# Single swaps in a nanobody designed against Saccharothrix alpha-amylase

Target, alpha-amylase from Saccharothrix (possibly a single domain): MRRAHLALLIGVLALAACGGETPSSDADTPPPTTAQATVTGVVTDSAGLPVSDALVQPRSLDTPPHPVPELAVLSDQQGRYTWHLTPGRYEFTATKDNRTGPPVEAAAEAGRTDELDLRLP

Starting nanobody (VHH): QVQLVESGGGLVQPGGSLRLSCAASGFDFNLHLMNWVRQPPGKGLEWVSDIIVRTGSTTYVDSVEGRFTIIRDNDKKMVYLQMTSLKTEDTAVYYCAKDFYRGNLEGISHEGQGTQVTVSS

A model of the two together, with the target as the first chain:
């Protein structure tokens, strides 16, 4: 009786560990170098006009913080910027000249392009 | 591959001047934000100044504004920090870095050993 009981327990443990067992991609996958989220948007001034050459800097709000690619990302002639980031939560700030816009929070989701417009005072 | 080599540190008296140099290699210099950061004795890193290499736009921490000037030379891939009216609180190891986030010291990339600046009577 105890052997049959042990066999059932082993079976149950295998199934319980199943969850696609450790479908934890984390356990058996390489570093998430292929995971990428895109955040894009327009930087505008207080009059609603596009602002070119504005520096857009994300700051990770996750714990621990995600590293952000080391680039100076600037808005283009139409005020548009694009960031490619590790998925996570971020706070975006635009700066031009002596002006810094209010930070804006966004979730950057893997495989998606999220729109986030930023404003300068 | 990325290399940042600082030089030009030394011992100066209060009120003196000093010019730091940073030779950069191994990346497309024009696409980046270049930074000076410093580490005072027994303290953590402090952000000092940055420059957007493409546009020449600069920012400074309040305590050095008007005394320090960050300069870039795209052709030579050099960044300089011209320091004047030096104070004893400017004593630190100074590091050149790239793509540092303003107000967030995490994710700083620097390849050099830094250059010591000592301001002392």

Numbering is sequential along each chain and follows no antibody scheme. The target site comprises strand residues D53, L55, Q57, P58, R59, S60, L74 and T95, and loop residues V68, E70, L71, A72, K96, D97 and N98.

In the starting complex, binder L31 forms a backbone-to-backbone hydrogen bond with target A72, and binder H32 hydrogen-bonds to the backbone of target E70. E70 also forms a salt bridge with binder K98 and lies against the like-charged binder D99. Binder I52 rests on target L55 and L74, and binder N104 on target R59.

All structures and outcomes are computed, not measured. Each design makes one swap in the template, meaning the best binder so far, and is compared with it.

## 1. Y101S

Y101S, in CDR3, is a predicted loss for binding. The tyrosine only grazes target Q57, yet with serine the binder has no reliable pose. So slight a contact does not explain the result, although the ring may help shape the loop. Y101 stays.

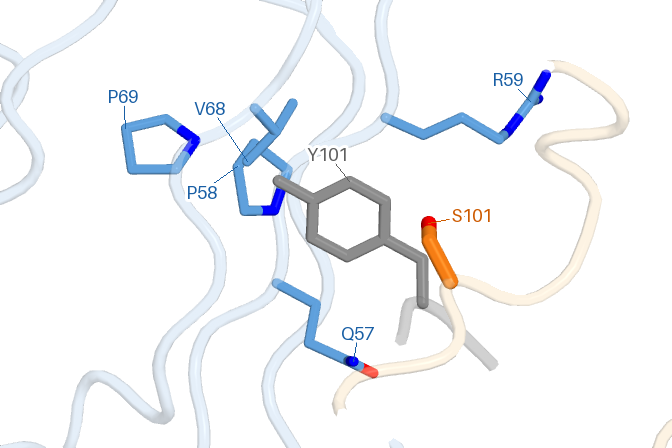
Y101S, with the old side chain in gray, the new one in orange, and target Q57, P58, R59, V68 and P69 in blue. In every panel, a dashed line is a polar contact in that particular model; the description keeps to bonds found in a majority of the models.

## 2. S109G

If S109G is made, the binder is expected to bind the target worse. S109 has no lasting target contact, but the glycine design cannot be placed with confidence. Added flexibility near the end of CDR3 is one possible cause. The template is unchanged.

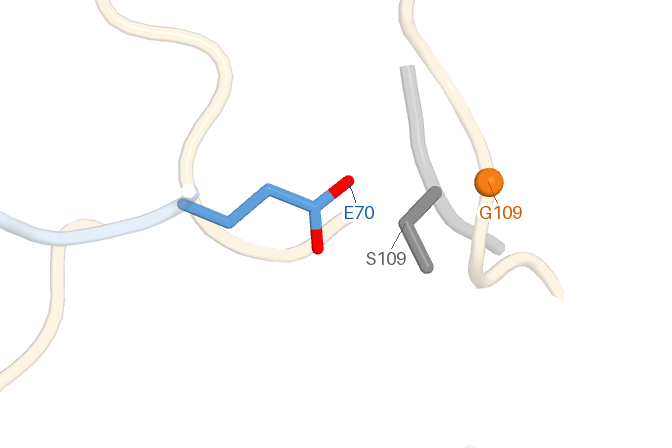
S109G laid onto the earlier design's pose, with target E70.

## 3. D99R

With D99R, the binder is predicted to perform about like the template. Arginine still lies against target E70 and turns a like-charge pairing into a salt bridge. The pose shifts, and binder K98 also packs against E70. These apparently favorable contacts bring no clear benefit, so D99 is retained.

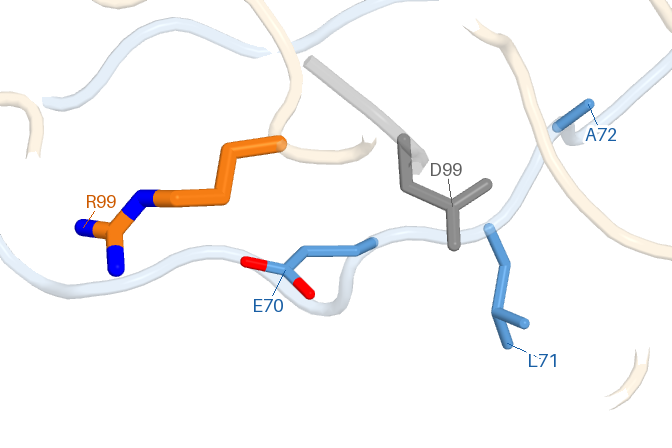
D99R with target E70, L71 and A72.

## 4. F100G

Engineered into the template, F100G greatly tightens predicted binding. Phenylalanine merely brushes target Q57, whereas glycine hydrogen-bonds to it through the backbone. In the shifted pose, binder T55 meets target D53, and binder Y101 packs against target P58 and hydrogen-bonds to its backbone. Binder N104 leaves target R59.

Removing the side chain probably lets CDR3 settle against the target strand. This design becomes the template.

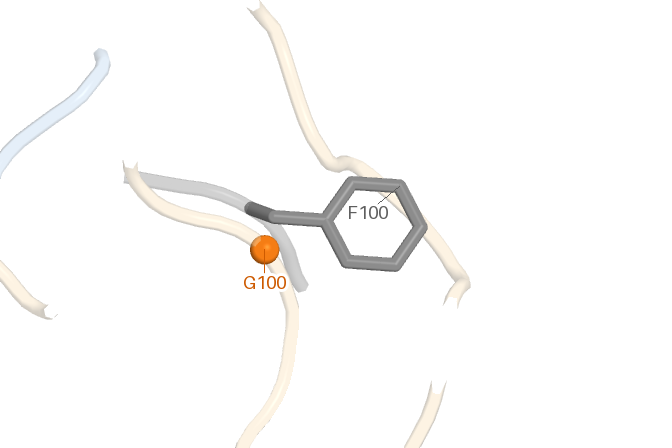
F100G, with no target residue close enough to be drawn.

## 5. S57D

Edited by S57D, the binder is expected to bind more strongly. Serine at this CDR2 position has no steady partner. With aspartate the pose adjusts, and the residue hydrogen-bonds to the backbone of target D97. A carboxylate is a good hydrogen-bond acceptor, which may outweigh the nearby negative charge of D97. The swap is carried forward.

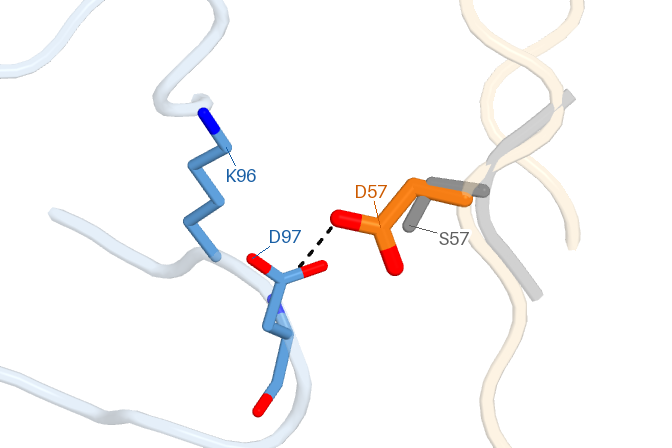
S57D with target K96 and D97.

## 6. I52V

I52V is a modelled gain for binding. Valine covers the same hydrophobic pair as isoleucine, target L55 and L74. The pose moves, however, bringing binder D57 against target K96 and letting binder R102 hydrogen-bond to target T95. A side chain one carbon smaller may allow the surrounding loops to seat better. V52 joins G100 and D57 in the template.

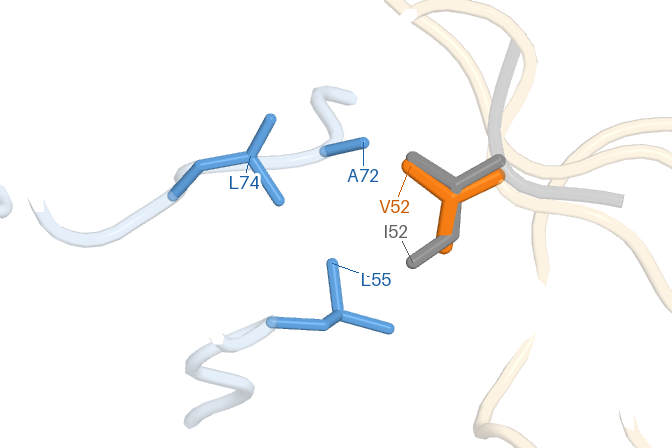
I52V with target L55, A72 and L74.

## 7. T55F

If T55F is made, the binder is predicted to bind far worse. Threonine sits against target D53, while the phenylalanine design finds no dependable pose. A large nonpolar ring probably fits poorly beside this acidic residue. T55 stays.

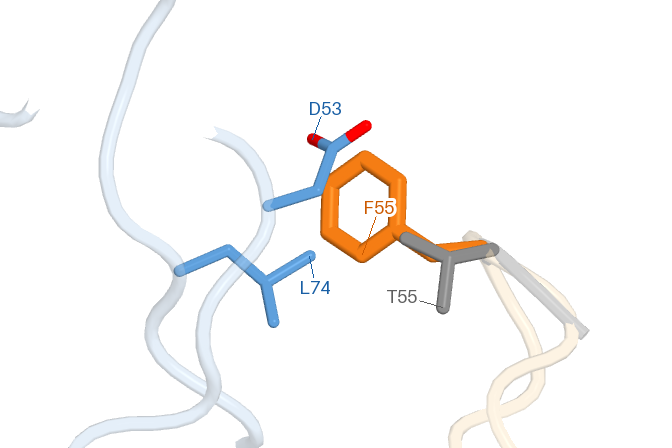
T55F laid onto the earlier design's pose, with target D53 and L74.

## 8. G100I

With G100I, the binder falls far short of the template in predicted binding. Glycine supplies a backbone hydrogen bond to target Q57, and isoleucine leaves the binding geometry uncertain. Its bulk and beta branching may prevent the backbone arrangement that glycine permits. The swap is dropped.

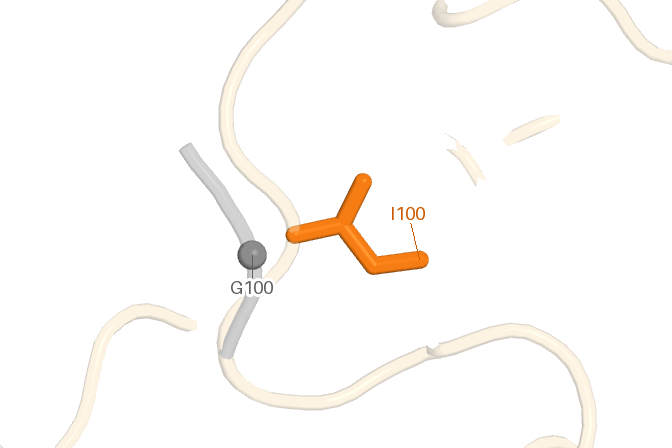
G100I laid onto the earlier design's pose, with no target residue close enough to be drawn.

## 9. E106Q

Introduced into the template, E106Q greatly loosens modelled binding. This CDR3 glutamate forms a salt bridge with target R59, a residue that glutamine hardly reaches. Because the two side chains are nearly the same size, the negative charge is probably what matters. E106 is kept.

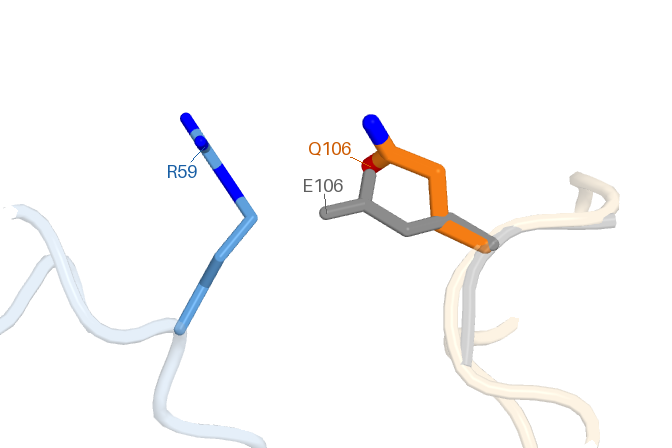
E106Q with target R59.

## 10. D99K

Edited by D99K, the binder is expected to bind much less strongly. Lysine stays against target E70 and removes the like-charge pairing, but forms no salt bridge. Binder H32 also gains packing with E70.

These contacts do not explain the loss. Arginine was about neutral on an earlier template, so neither positive residue improves on aspartate, and D99 remains.

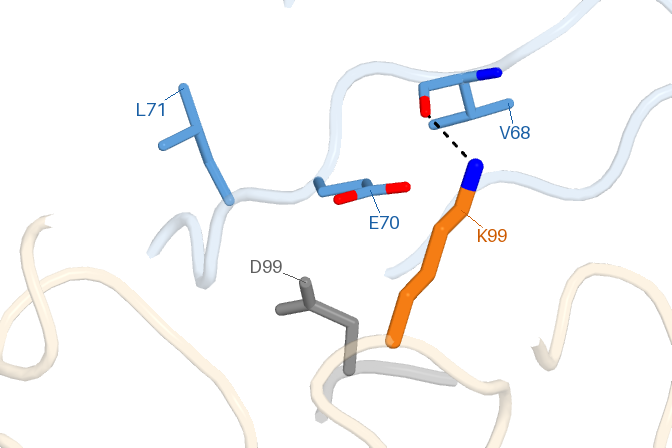
D99K with target V68, E70 and L71.

## 11. H32L

H32L, in CDR1, is a large predicted loss for binding. Histidine hydrogen-bonds to the backbone of target E70, which a leucine side chain cannot do, and leucine only skims target A72. Binder V52 also loses target L74, and binder R102 loses its hydrogen bond to target T95. This suggests that H32 helps position the other loops, and it is retained.

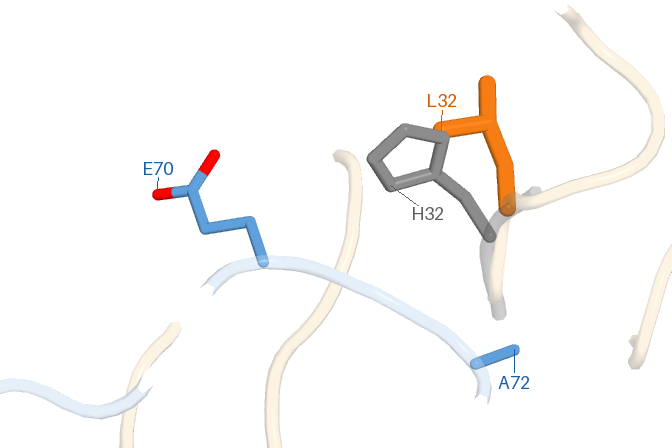
H32L with target E70 and A72.

## 12. R102L

If R102L is made, the binder is expected to bind far worse. This CDR3 arginine lies across target L55 and T95, hydrogen-bonds to T95, and makes a backbone hydrogen bond to target Q57. Leucine yields no trustworthy pose, plausibly because it lacks arginine's reach and polar tip. The template keeps R102.

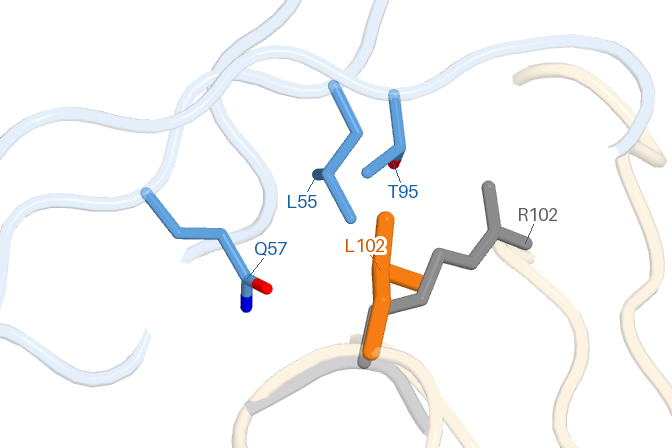
R102L laid onto the earlier design's pose, with target L55, Q57 and T95.

## 13. G100K

With G100K, the binder is predicted to underperform the template by a wide margin. The backbone hydrogen bond to target Q57 gives way to a salt bridge with target E70, and the pose changes. Binder L33 gains packing with target L55, but binder L31 comes off target L71, and binder R102 no longer hydrogen-bonds to target T95. The new charge pair apparently cannot compensate for the disturbed fit. G100 stays.

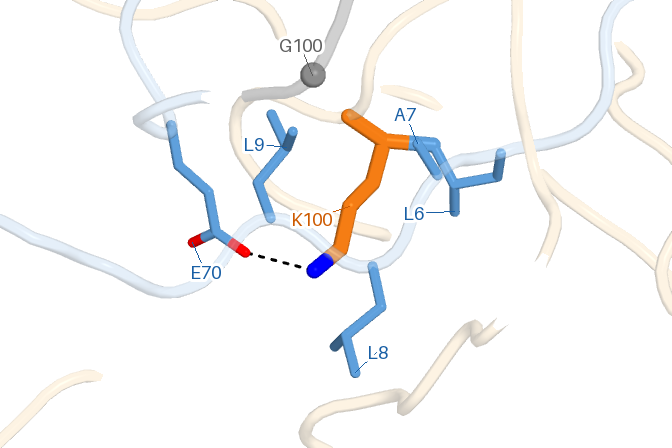
G100K, with the old binder laid onto the new pose and target L6, A7, L8, L9 and E70 drawn.

## 14. D57Y

Engineered into the template, D57Y sharply weakens computed binding. Aspartate rests on target K96 and hydrogen-bonds to the backbone of target D97, whereas the tyrosine design cannot be reliably positioned. The ring may be too large to sit beside this target loop, which accommodates both serine and aspartate. D57 is kept.

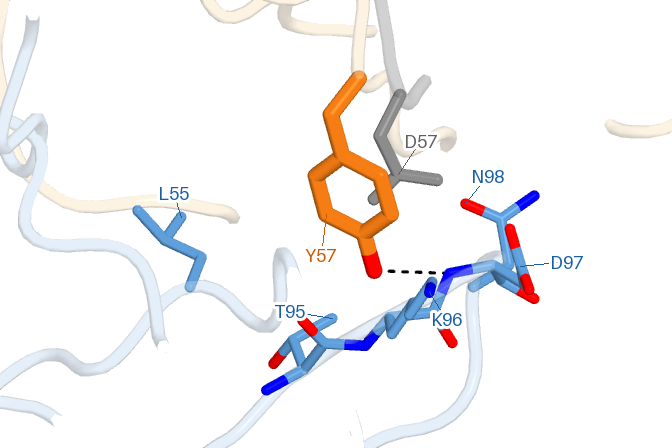
D57Y with target L55, T95, K96, D97 and N98.

## 15. G100D

Edited by G100D, the binder is predicted to bind much less strongly. The template's complex, with its backbone hydrogen bond from G100 to target Q57, gives way to an uncertain one. Aromatic, aliphatic, basic and acidic residues all trail glycine here, suggesting a need for space or backbone freedom. The swap is not adopted.

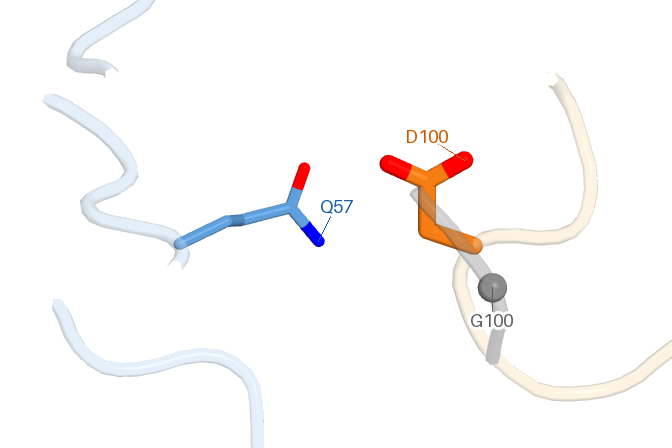
G100D laid onto the earlier design's pose, with target Q57.

## 16. E106R

E106R is a large modelled loss for binding. The salt bridge to target R59 disappears, the pose shifts, and the new arginine finds no stable partner. Together with E106Q, this points to a need for negative charge opposite R59. E106 remains.

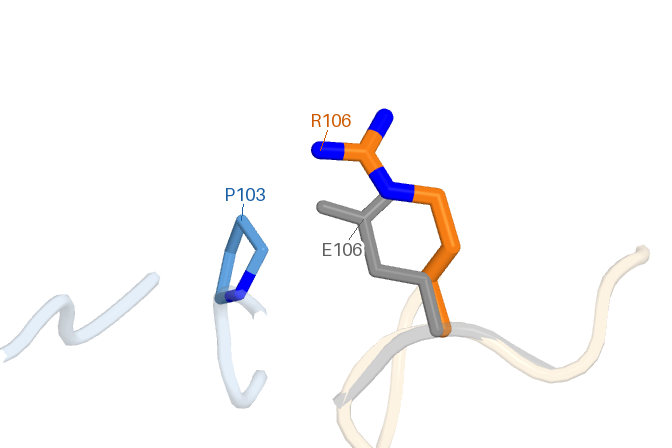
E106R, with the old binder laid onto the new pose and target P103 drawn.

## Final design and target preferences

The best design is I52V+S57D+F100G. It is predicted to bind far better than the starting nanobody, and its interface is modelled with confidence.

Final sequence: QVQLVESGGGLVQPGGSLRLSCAASGFDFNLHLMNWVRQPPGKGLEWVSDIVVRTGDTTYVDSVEGRFTIIRDNDKKMVYLQMTSLKTEDTAVYYCAKDGYRGNLEGISHEGQGTQVTVSS

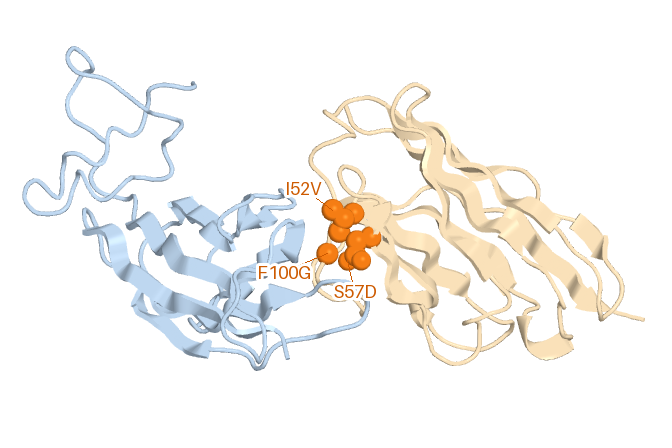
The whole final complex, with the target in pale blue, the binder in pale orange, and side chains that differ from the start as orange spheres.

The predictions favor a CDR3 that fits closely along target Q57 to R59. Glycine at binder position 100 gives the largest improvement and bonds to Q57 through its backbone. Beside it, binder Y101 lies over target Q57, P58 and R59, the long, polar R102 reaches target L55 and T95, and the acidic E106 pairs with target R59.

In CDR2, they favor compact side chains: valine at 52 on target L55 and L74, threonine at 55 against target D53, and aspartate at 57 beside target K96 and D97. In CDR1, they favor a hydrogen-bonding histidine at 32. Binder L31, R54 and K98 also contact the target, but no swap tests them.

The binder changes to avoid, by these predictions, are a side chain at 100, large aromatic rings at 55 or 57, leucine at 32 or 102, and loss of the negative charge at 106. Serine at 101 and glycine at 109 are also disfavored, at least in the starting nanobody. Finally, although binder D99 faces target E70, reversing its charge brings no predicted benefit with arginine and a large loss with lysine, so a new charge pairing has to be judged by the fit of the whole interface.